# Editing a nanobody against 4-phosphopantetheinyl transferase

The target is 4-phosphopantetheinyl transferase from *Tetrasphaera*.

Target sequence, possibly a single domain: MRIVVLGATPQGSGVALVRDALASPVARVTRLCPRCGSSRHGPVIATGVTPRHWVSVSHSPQATVVVLDTAGPVGVDIEPLDRADAAVLGQWTATEAALKATGRGLADDPDSVRLLEGDWAGDCLLEVPGPATPYRVRVTRVDVAGHAARVAQLIPALGAGRHTPRSG

Starting nanobody, numbered sequentially along the chain: QVQLVESGGGLVQAEGSLRLSCLVSGDDVGSFHAGWYRQAPGKQREFVARITSSGNTRYADSVRGRFTISKDNSKKTLYLQMGSLQPEDTAVYYCRLFGSTIYWGQGTQVTVSS

The predicted pose of the binder on its target:
Amino acid sequence: MRIVVLGATPQGSGVALVRDALASPVARVTRLCPRCGSSRHGPVIATGVTPRHWVSVSHSPQATVVVLDTAGPVGVDIEPLDRADAAVLGQWTATEAALKATGRGLADDPDSVRLLEGDWAGDCLLEVPGPATPYRVRVTRVDVAGHAARVAQLIPALGAGRHTPRSG
Amino acid sequence: QVQLVESGGGLVQAEGSLRLSCLVSGDDVGSFHAGWYRQAPGKQREFVARITSSGNTRYADSVRGRFTISKDNSKKTLYLQMGSLQPEDTAVYYCRLFGSTIYWGQGTQVTVSS
């Protein structure tokens, strides 16, 4: 897993930032809406690079984080630590990062995400509802000055994936 | 204590538009994370949209492209602009504030006639 921390970046810069971080002339970086197939919106994806890279980007007014990994789907979320409770931001960023790592999940409600191991303030293992089987997601705290920041990595379910289609 | 008051609901014809508001009042309500949920009769409450303190948004698939969540931190108000309304959007709409204590509004009725 590679984590790139930047200052403020322009809105919509995610494609350019991922392209720069990959530093590959053969990589194709675009947005792809999983609903309509448009490249004008949706999550940033990277193709045409070997090994395959999964990517995620999160912005705040003061910082941007780009995450790249070759082991599987990832998500990242950051929020400024201004007036909000740090524990609330810990749960919020962990939940959002996990939902991003599962892709276009059917459940976007933070309350549907269940803590399996660890705690919301640090590293944890989360369960995210899926249409067929739940997702297991490892969440790690990331140091970003003045922010709550979390990265998430999707973990293959033990034994659950043998006959259960992945719908996530 | 924090209080949430929804307004802007009503009866509208299909393809019409409404703007819902949620006034957030109470102690130390600065930047906030908030969302909209809805409940049709006999159904479970379902997620509609949410917005982070930094302005990042997430939408349910059923409303993406038709609804827009926004907030005004200075007015302590959450908004839901609803366009291209369909009879299936008929529900009580609730605002929610995310925090160490979970706060819900009382709801506002939206009825879409065909």

Every structure and effect on binding described here is computed, not measured.

## CDR1 and CDR2

Once G30S is made in CDR1, the nanobody is predicted to grip the target more loosely than the parent sequence, meaning the best design so far. Gly30 only grazes the target's Arg83, yet with serine the complex has no reliable pose. So light a contact does not explain this, though the loop may need glycine's flexibility. The edit is dropped.

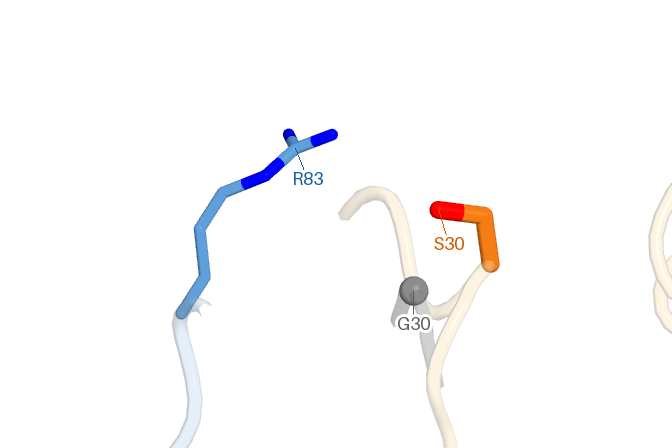
G30S beside the target's Arg83, with the old side chain gray, the new one orange and target residues blue. Only one of the repeated predictions is pictured each time, with dashes for its possible hydrogen bonds; a bond that most other predictions lack is treated as absent in the text.

In silico, the affinity of the R58F design declines relative to the parent sequence. Arg58 in CDR2 forms salt bridges with the target's Glu96 and Asp108 and rests against its Leu99. Phenylalanine could suit a leucine neighbor but cannot pair with acids, which may be why no dependable pose emerges. Arg58 stays.

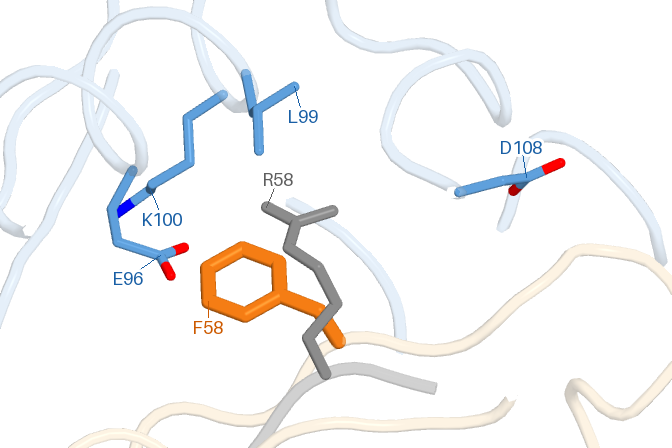
R58F with the target's Glu96, Leu99, Lys100 and Asp108.

If S54E/N56D/R58K were made in CDR2, binding would probably be compromised. In the parent sequence, Ser54 hydrogen-bonds to the target's Glu79 through both backbone and side chain, Asn56 bonds to the target's His59 backbone, and Arg58 holds its salt bridges. The design cannot be placed with confidence and is set aside. New acids near Glu79 may be repelled, and lysine may not reproduce arginine's bonding, but these effects cannot be separated.

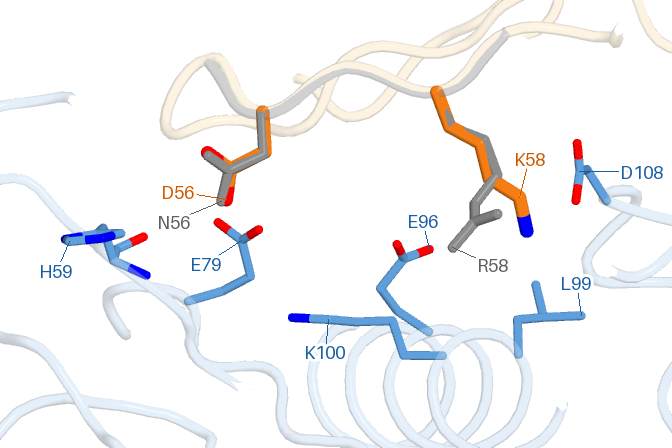
R58K and N56D laid onto the parent's pose, with target residues including His59, Glu79, Glu96 and Asp108.

## The loops around the target's Trp92 helix

In the S31Y/H33P/S100T design, predicted recognition of the target is improved over the parent sequence. In CDR1, Ser31 barely reaches the target's Asp82 and Arg83, whereas Tyr31 packs against Arg83. Pro33 keeps the contacts of His33 with the target's Leu89 and Trp92 but leaves Glu79. In CDR3, Ser100 only brushes the target's Asp85 and Val88, while Thr100 sits against Ala87.

The pose also shifts. The nanobody's Arg50 gains a hydrogen bond to the target's Asp108 backbone, its Asp61 trades a backbone hydrogen bond to the target's Arg35 for a salt bridge, and its Arg58 loses the bridge to Glu96. Added packing plausibly helps, though no edit can be credited alone. All three enter the parent sequence.

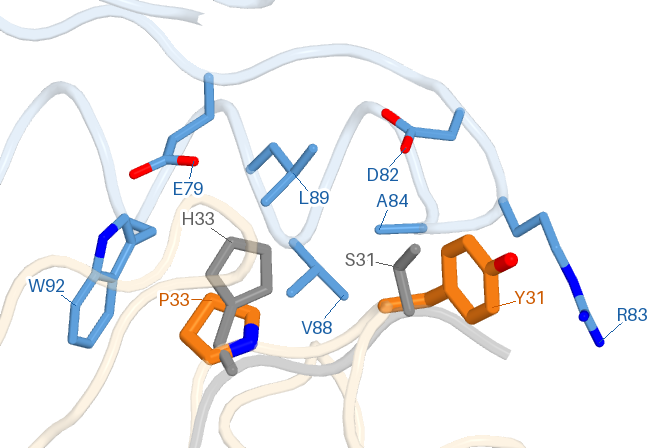
H33P and S31Y with target residues including Arg83, Val88, Leu89 and Trp92.

Once R58E/Y59L/F98Y is made, the nanobody is expected to hold the target more loosely than the parent sequence does. Before the edits, CDR2's Arg58 lies against the target's Leu106, neighboring Tyr59 skims Leu106 and Ala107, and CDR3's Phe98 packs against the target's Trp92 and Pro110. Afterward, no trustworthy pose is found. Reversing a charge near the target's acids is a plausible cause, as is adding a hydroxyl to a nonpolar contact. None of the edits is kept.

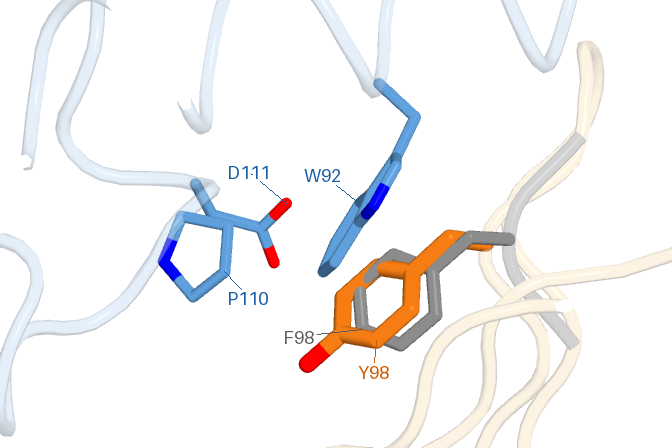
F98Y with the target's Trp92, Pro110 and Asp111.

## Along CDR2

In silico, the affinity of the Y59G design is on par with the parent sequence. Glycine skims the target's Leu106 and Ala107 just as tyrosine does, suggesting that the ring adds little to the interface. The parent sequence keeps Tyr59.

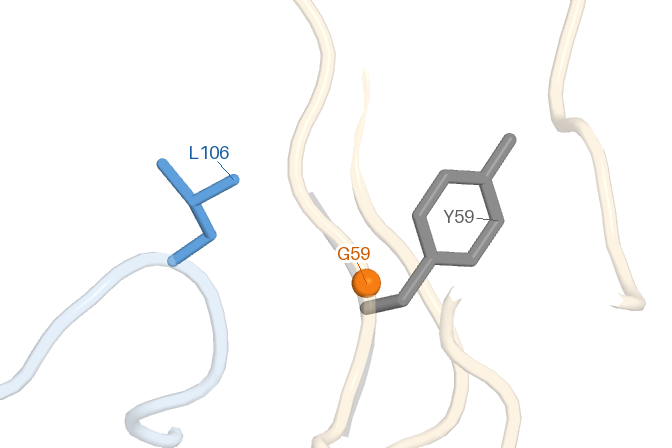
Y59G near the target's Leu106.

If N56K were made, binding would probably be improved. Asn56 has no stable target contact in the current parent sequence. Lys56 forms salt bridges with the target's Asp77 and Glu79, and hydrogen-bonds to its Ser58 and the backbone of His59 and Ile78. Lysine's long, flexible chain appears to deliver a positive charge to a cluster of oxygens that asparagine fails to engage. The edit is carried forward.

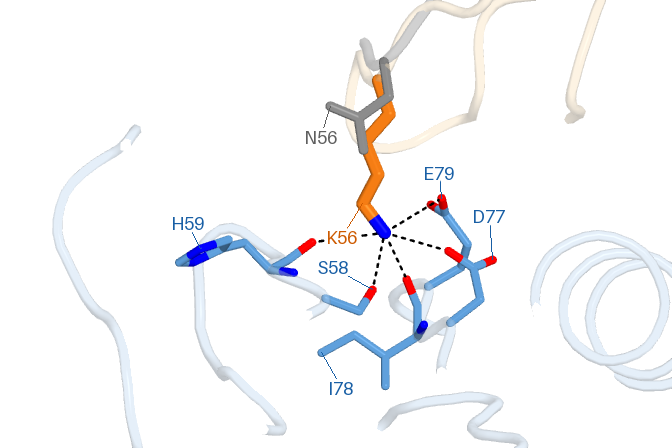
N56K with the target's Ser58, His59, Asp77, Ile78 and Glu79.

## The target's Trp92 and its surroundings

In the P33I design, modelled recognition of the target is poorer than in the parent sequence. Pro33 touches both Leu89 and Trp92 on the target's helix, but isoleucine reaches only Trp92. The nanobody's framework residue Phe47 also loses contact with the target's Asp109 and Pro110, while its Arg50 gives up the Asp108 backbone bond and gains packing against Leu106. Proline's compact ring seems to seat this surface better than a branched chain, and it stays.

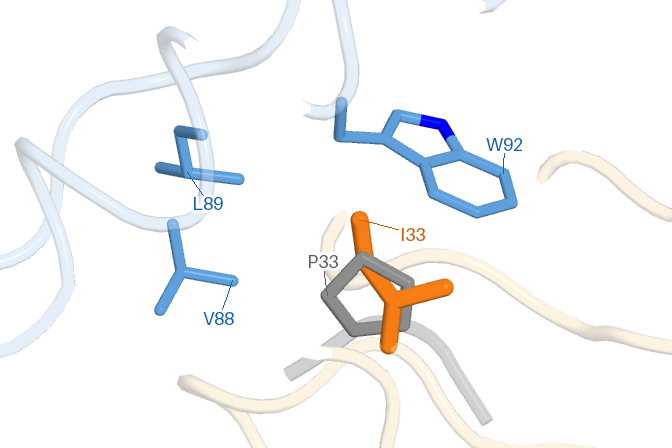
P33I with the target's Val88, Leu89 and Trp92.

Once Y59R is made, the nanobody is predicted to grip about as tightly as the parent sequence. Tyr59 grazes the target's Leu106 and Ala107, and arginine grazes only Ala107, against which the nanobody's Phe47 now packs. The new charge finds no partner, supporting the view that this side chain is peripheral. The edit is not adopted.

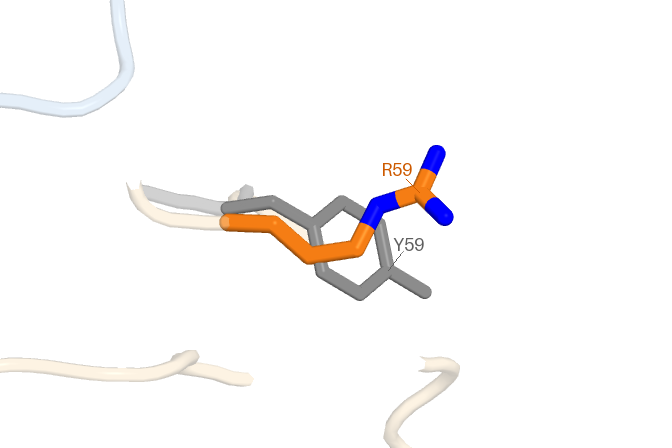
Y59R, with no target residue close enough to be drawn.

In silico, the affinity of the Y31W/F32L/F98L design falls below that of the parent sequence. In CDR1, Trp31 still packs against the target's Arg83 and Leu32 against its Val88. In CDR3, Leu98 keeps the target's Trp92 but loses the Pro110 contact that phenylalanine makes. A broad ring may be needed to span that pair, although the CDR1 edits could also contribute. The parent sequence is unchanged.

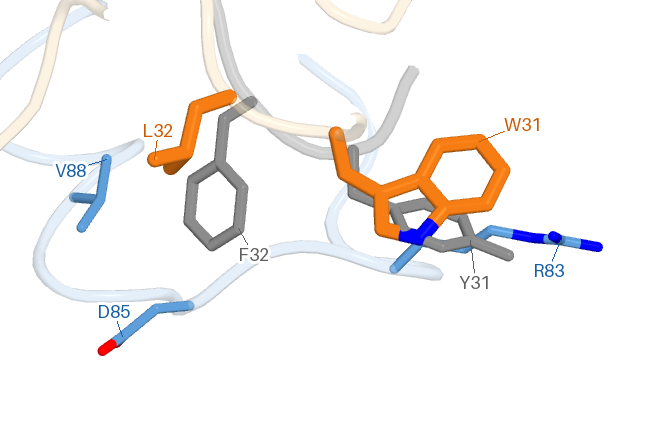
Y31W and F32L with the target's Arg83, Asp85 and Val88.

If P33Y/R50Y/S53R were made, binding would probably suffer. Tyr33, like isoleucine earlier, keeps the target's Trp92 and loses Leu89. In CDR2, Tyr50 preserves arginine's packing against the target's Trp92 and Pro110, but reduces the Glu96 salt bridge to a hydrogen bond and drops the Asp108 backbone bond. Arg53 exchanges serine's hydrogen bond to the target's Glu79 for a salt bridge with Asp82.

The pose shifts, bringing the nanobody's Phe32 onto Leu89 and Trp92 and its Arg58 onto Asp108, while its Tyr31 leaves Arg83. The new contacts apparently do not make up for those lost, and the design is discarded.

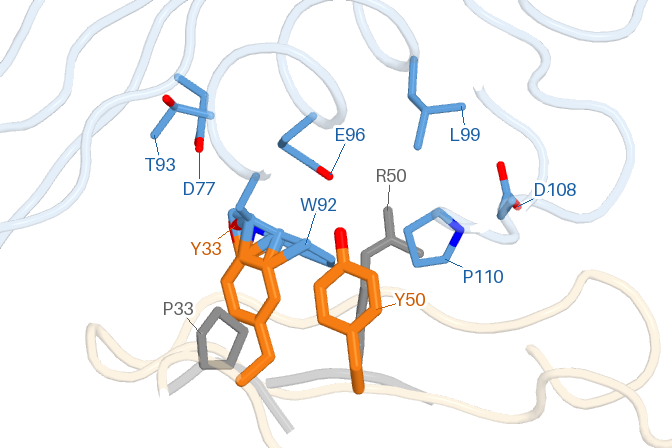
R50Y and P33Y with target residues including Trp92, Glu96, Asp108 and Pro110.

## CDR2 and the target's Glu79 strand

In the K56L design, predicted recognition is poorer than in the parent sequence. Leucine makes no lasting target contact, so lysine's salt bridges to the target's Asp77 and Glu79 vanish along with its hydrogen bonds. The nanobody's Ser54 also loses its backbone bond to Glu79. Together with the asparagine comparison, this suggests that the site needs both reach and positive charge. Lys56 is retained.

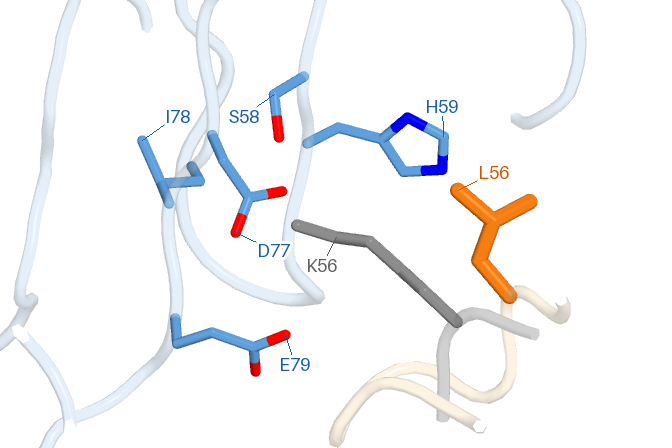
K56L with the target's Ser58, His59, Asp77, Ile78 and Glu79.

Once T52S is made, the nanobody is predicted to grip the target far more tightly than the parent sequence does. Serine keeps threonine's hydrogen bond to the target's Glu79 and its packing against Trp92, giving up only the packing against Glu79. Elsewhere, the nanobody's Phe47 gains contact with the target's Ala107, and its Thr100 with Val88. Removing a methyl group may let the surfaces settle closer, though these modest changes do not fully explain so large a gain. Ser52 joins the parent sequence.

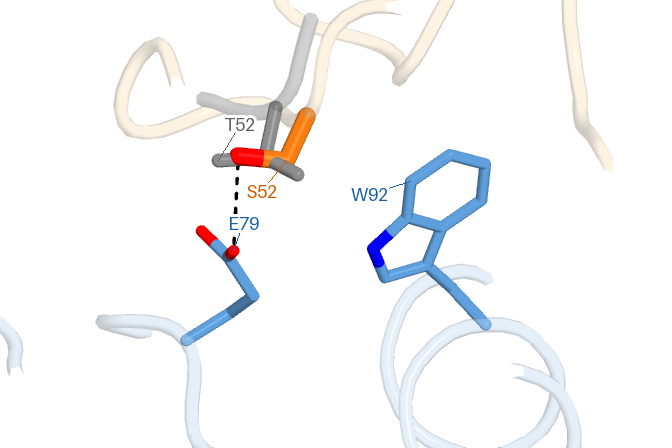
T52S with the target's Glu79 and Trp92.

In silico, the S53A design roughly matches the parent sequence in affinity. Serine's hydrogen bond to the target's Glu79 disappears, and alanine merely brushes Glu79 and Leu89. The bond seems dispensable, perhaps because the nanobody's Ser52, Ser54 and Lys56 also engage that acid. With nothing gained, Ser53 remains.

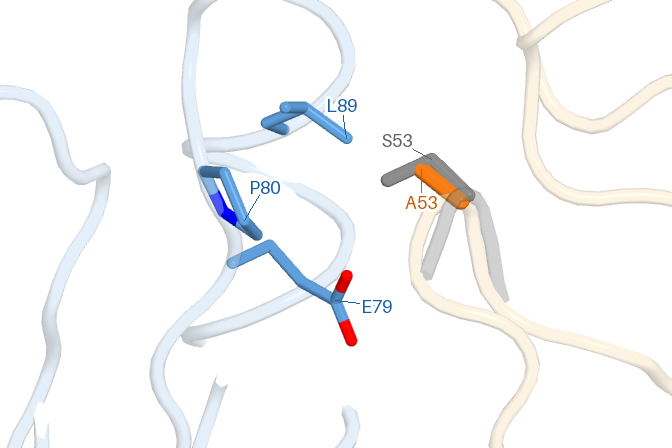
S53A with the target's Glu79, Pro80 and Leu89.

If R50Q/S52V/S54N were made, binding would probably be severely compromised. In the parent sequence, Arg50 packs against the target's Trp92 and Pro110, pairs with Glu96 and bonds to the backbone of Leu106 and Asp108. Ser52 and Ser54 both bond to the target's Glu79, and touch Trp92 and Pro80 respectively. The design yields no reliable pose and is dropped. Glutamine removes a charge, valine swaps a hydroxyl for branched bulk, and asparagine enlarges a small polar residue, so any of them could contribute.

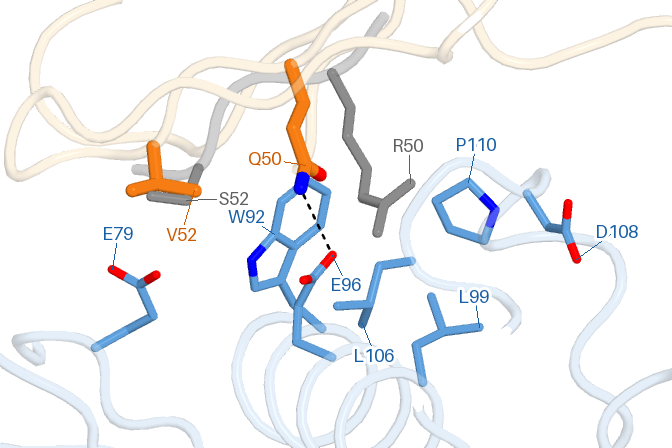
R50Q and S52V with target residues including Glu79, Trp92, Glu96 and Pro110.

## What the target wants from a binder

The best design carries S31Y/H33P/T52S/N56K/S100T. Its interface is modelled with confidence, and it is predicted to bind far better than the starting nanobody.

Final sequence: QVQLVESGGGLVQAEGSLRLSCLVSGDDVGYFPAGWYRQAPGKQREFVARISSSGKTRYADSVRGRFTISKDNSKKTLYLQMGSLQPEDTAVYYCRLFGTTIYWGQGTQVTVSS

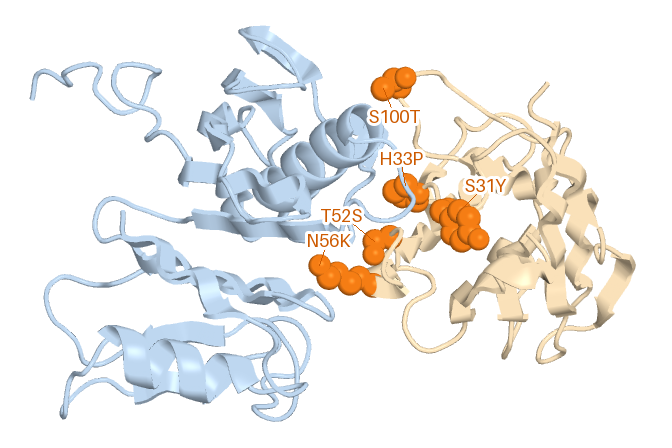
The final complex, with the target pale blue, the nanobody pale orange and side chains that differ from the start as orange spheres.

The predictions favor positive side chains placed where they reach the target's acids. The nanobody's Lys56 meets Asp77 and Glu79, its Arg50 and Arg58 both pair with Glu96 in the final model, and its Arg96 pairs with Asp111. Beside the target's Glu79, they favor small hydrogen-bonding residues, especially serine at nanobody position 52, with Ser54 alongside.

Around the target's Trp92 helix, the preferred design offers close packing from Pro33, Phe98, Phe32 and Thr100, while its Tyr31 packs against and hydrogen-bonds to the target's Arg83. The framework contributes too, with Phe47 lying across the target's Ala107 to Pro110, Tyr37 bonding to Asp109 and Asp111, and Asp61 pairing with Arg35. Several of these roles rest only on modelled contacts or combined edits.

Nanobody position 59 appears tolerant, and position 53 accepts alanine. The predictions disfavor replacing Gly30 with serine, exchanging Pro33 for a bulkier residue, and putting hydrophobic side chains in place of Lys56 or Arg58. With less certainty, they also argue against removing Arg50's charge or adding acids to the face of CDR2 that meets the target's own.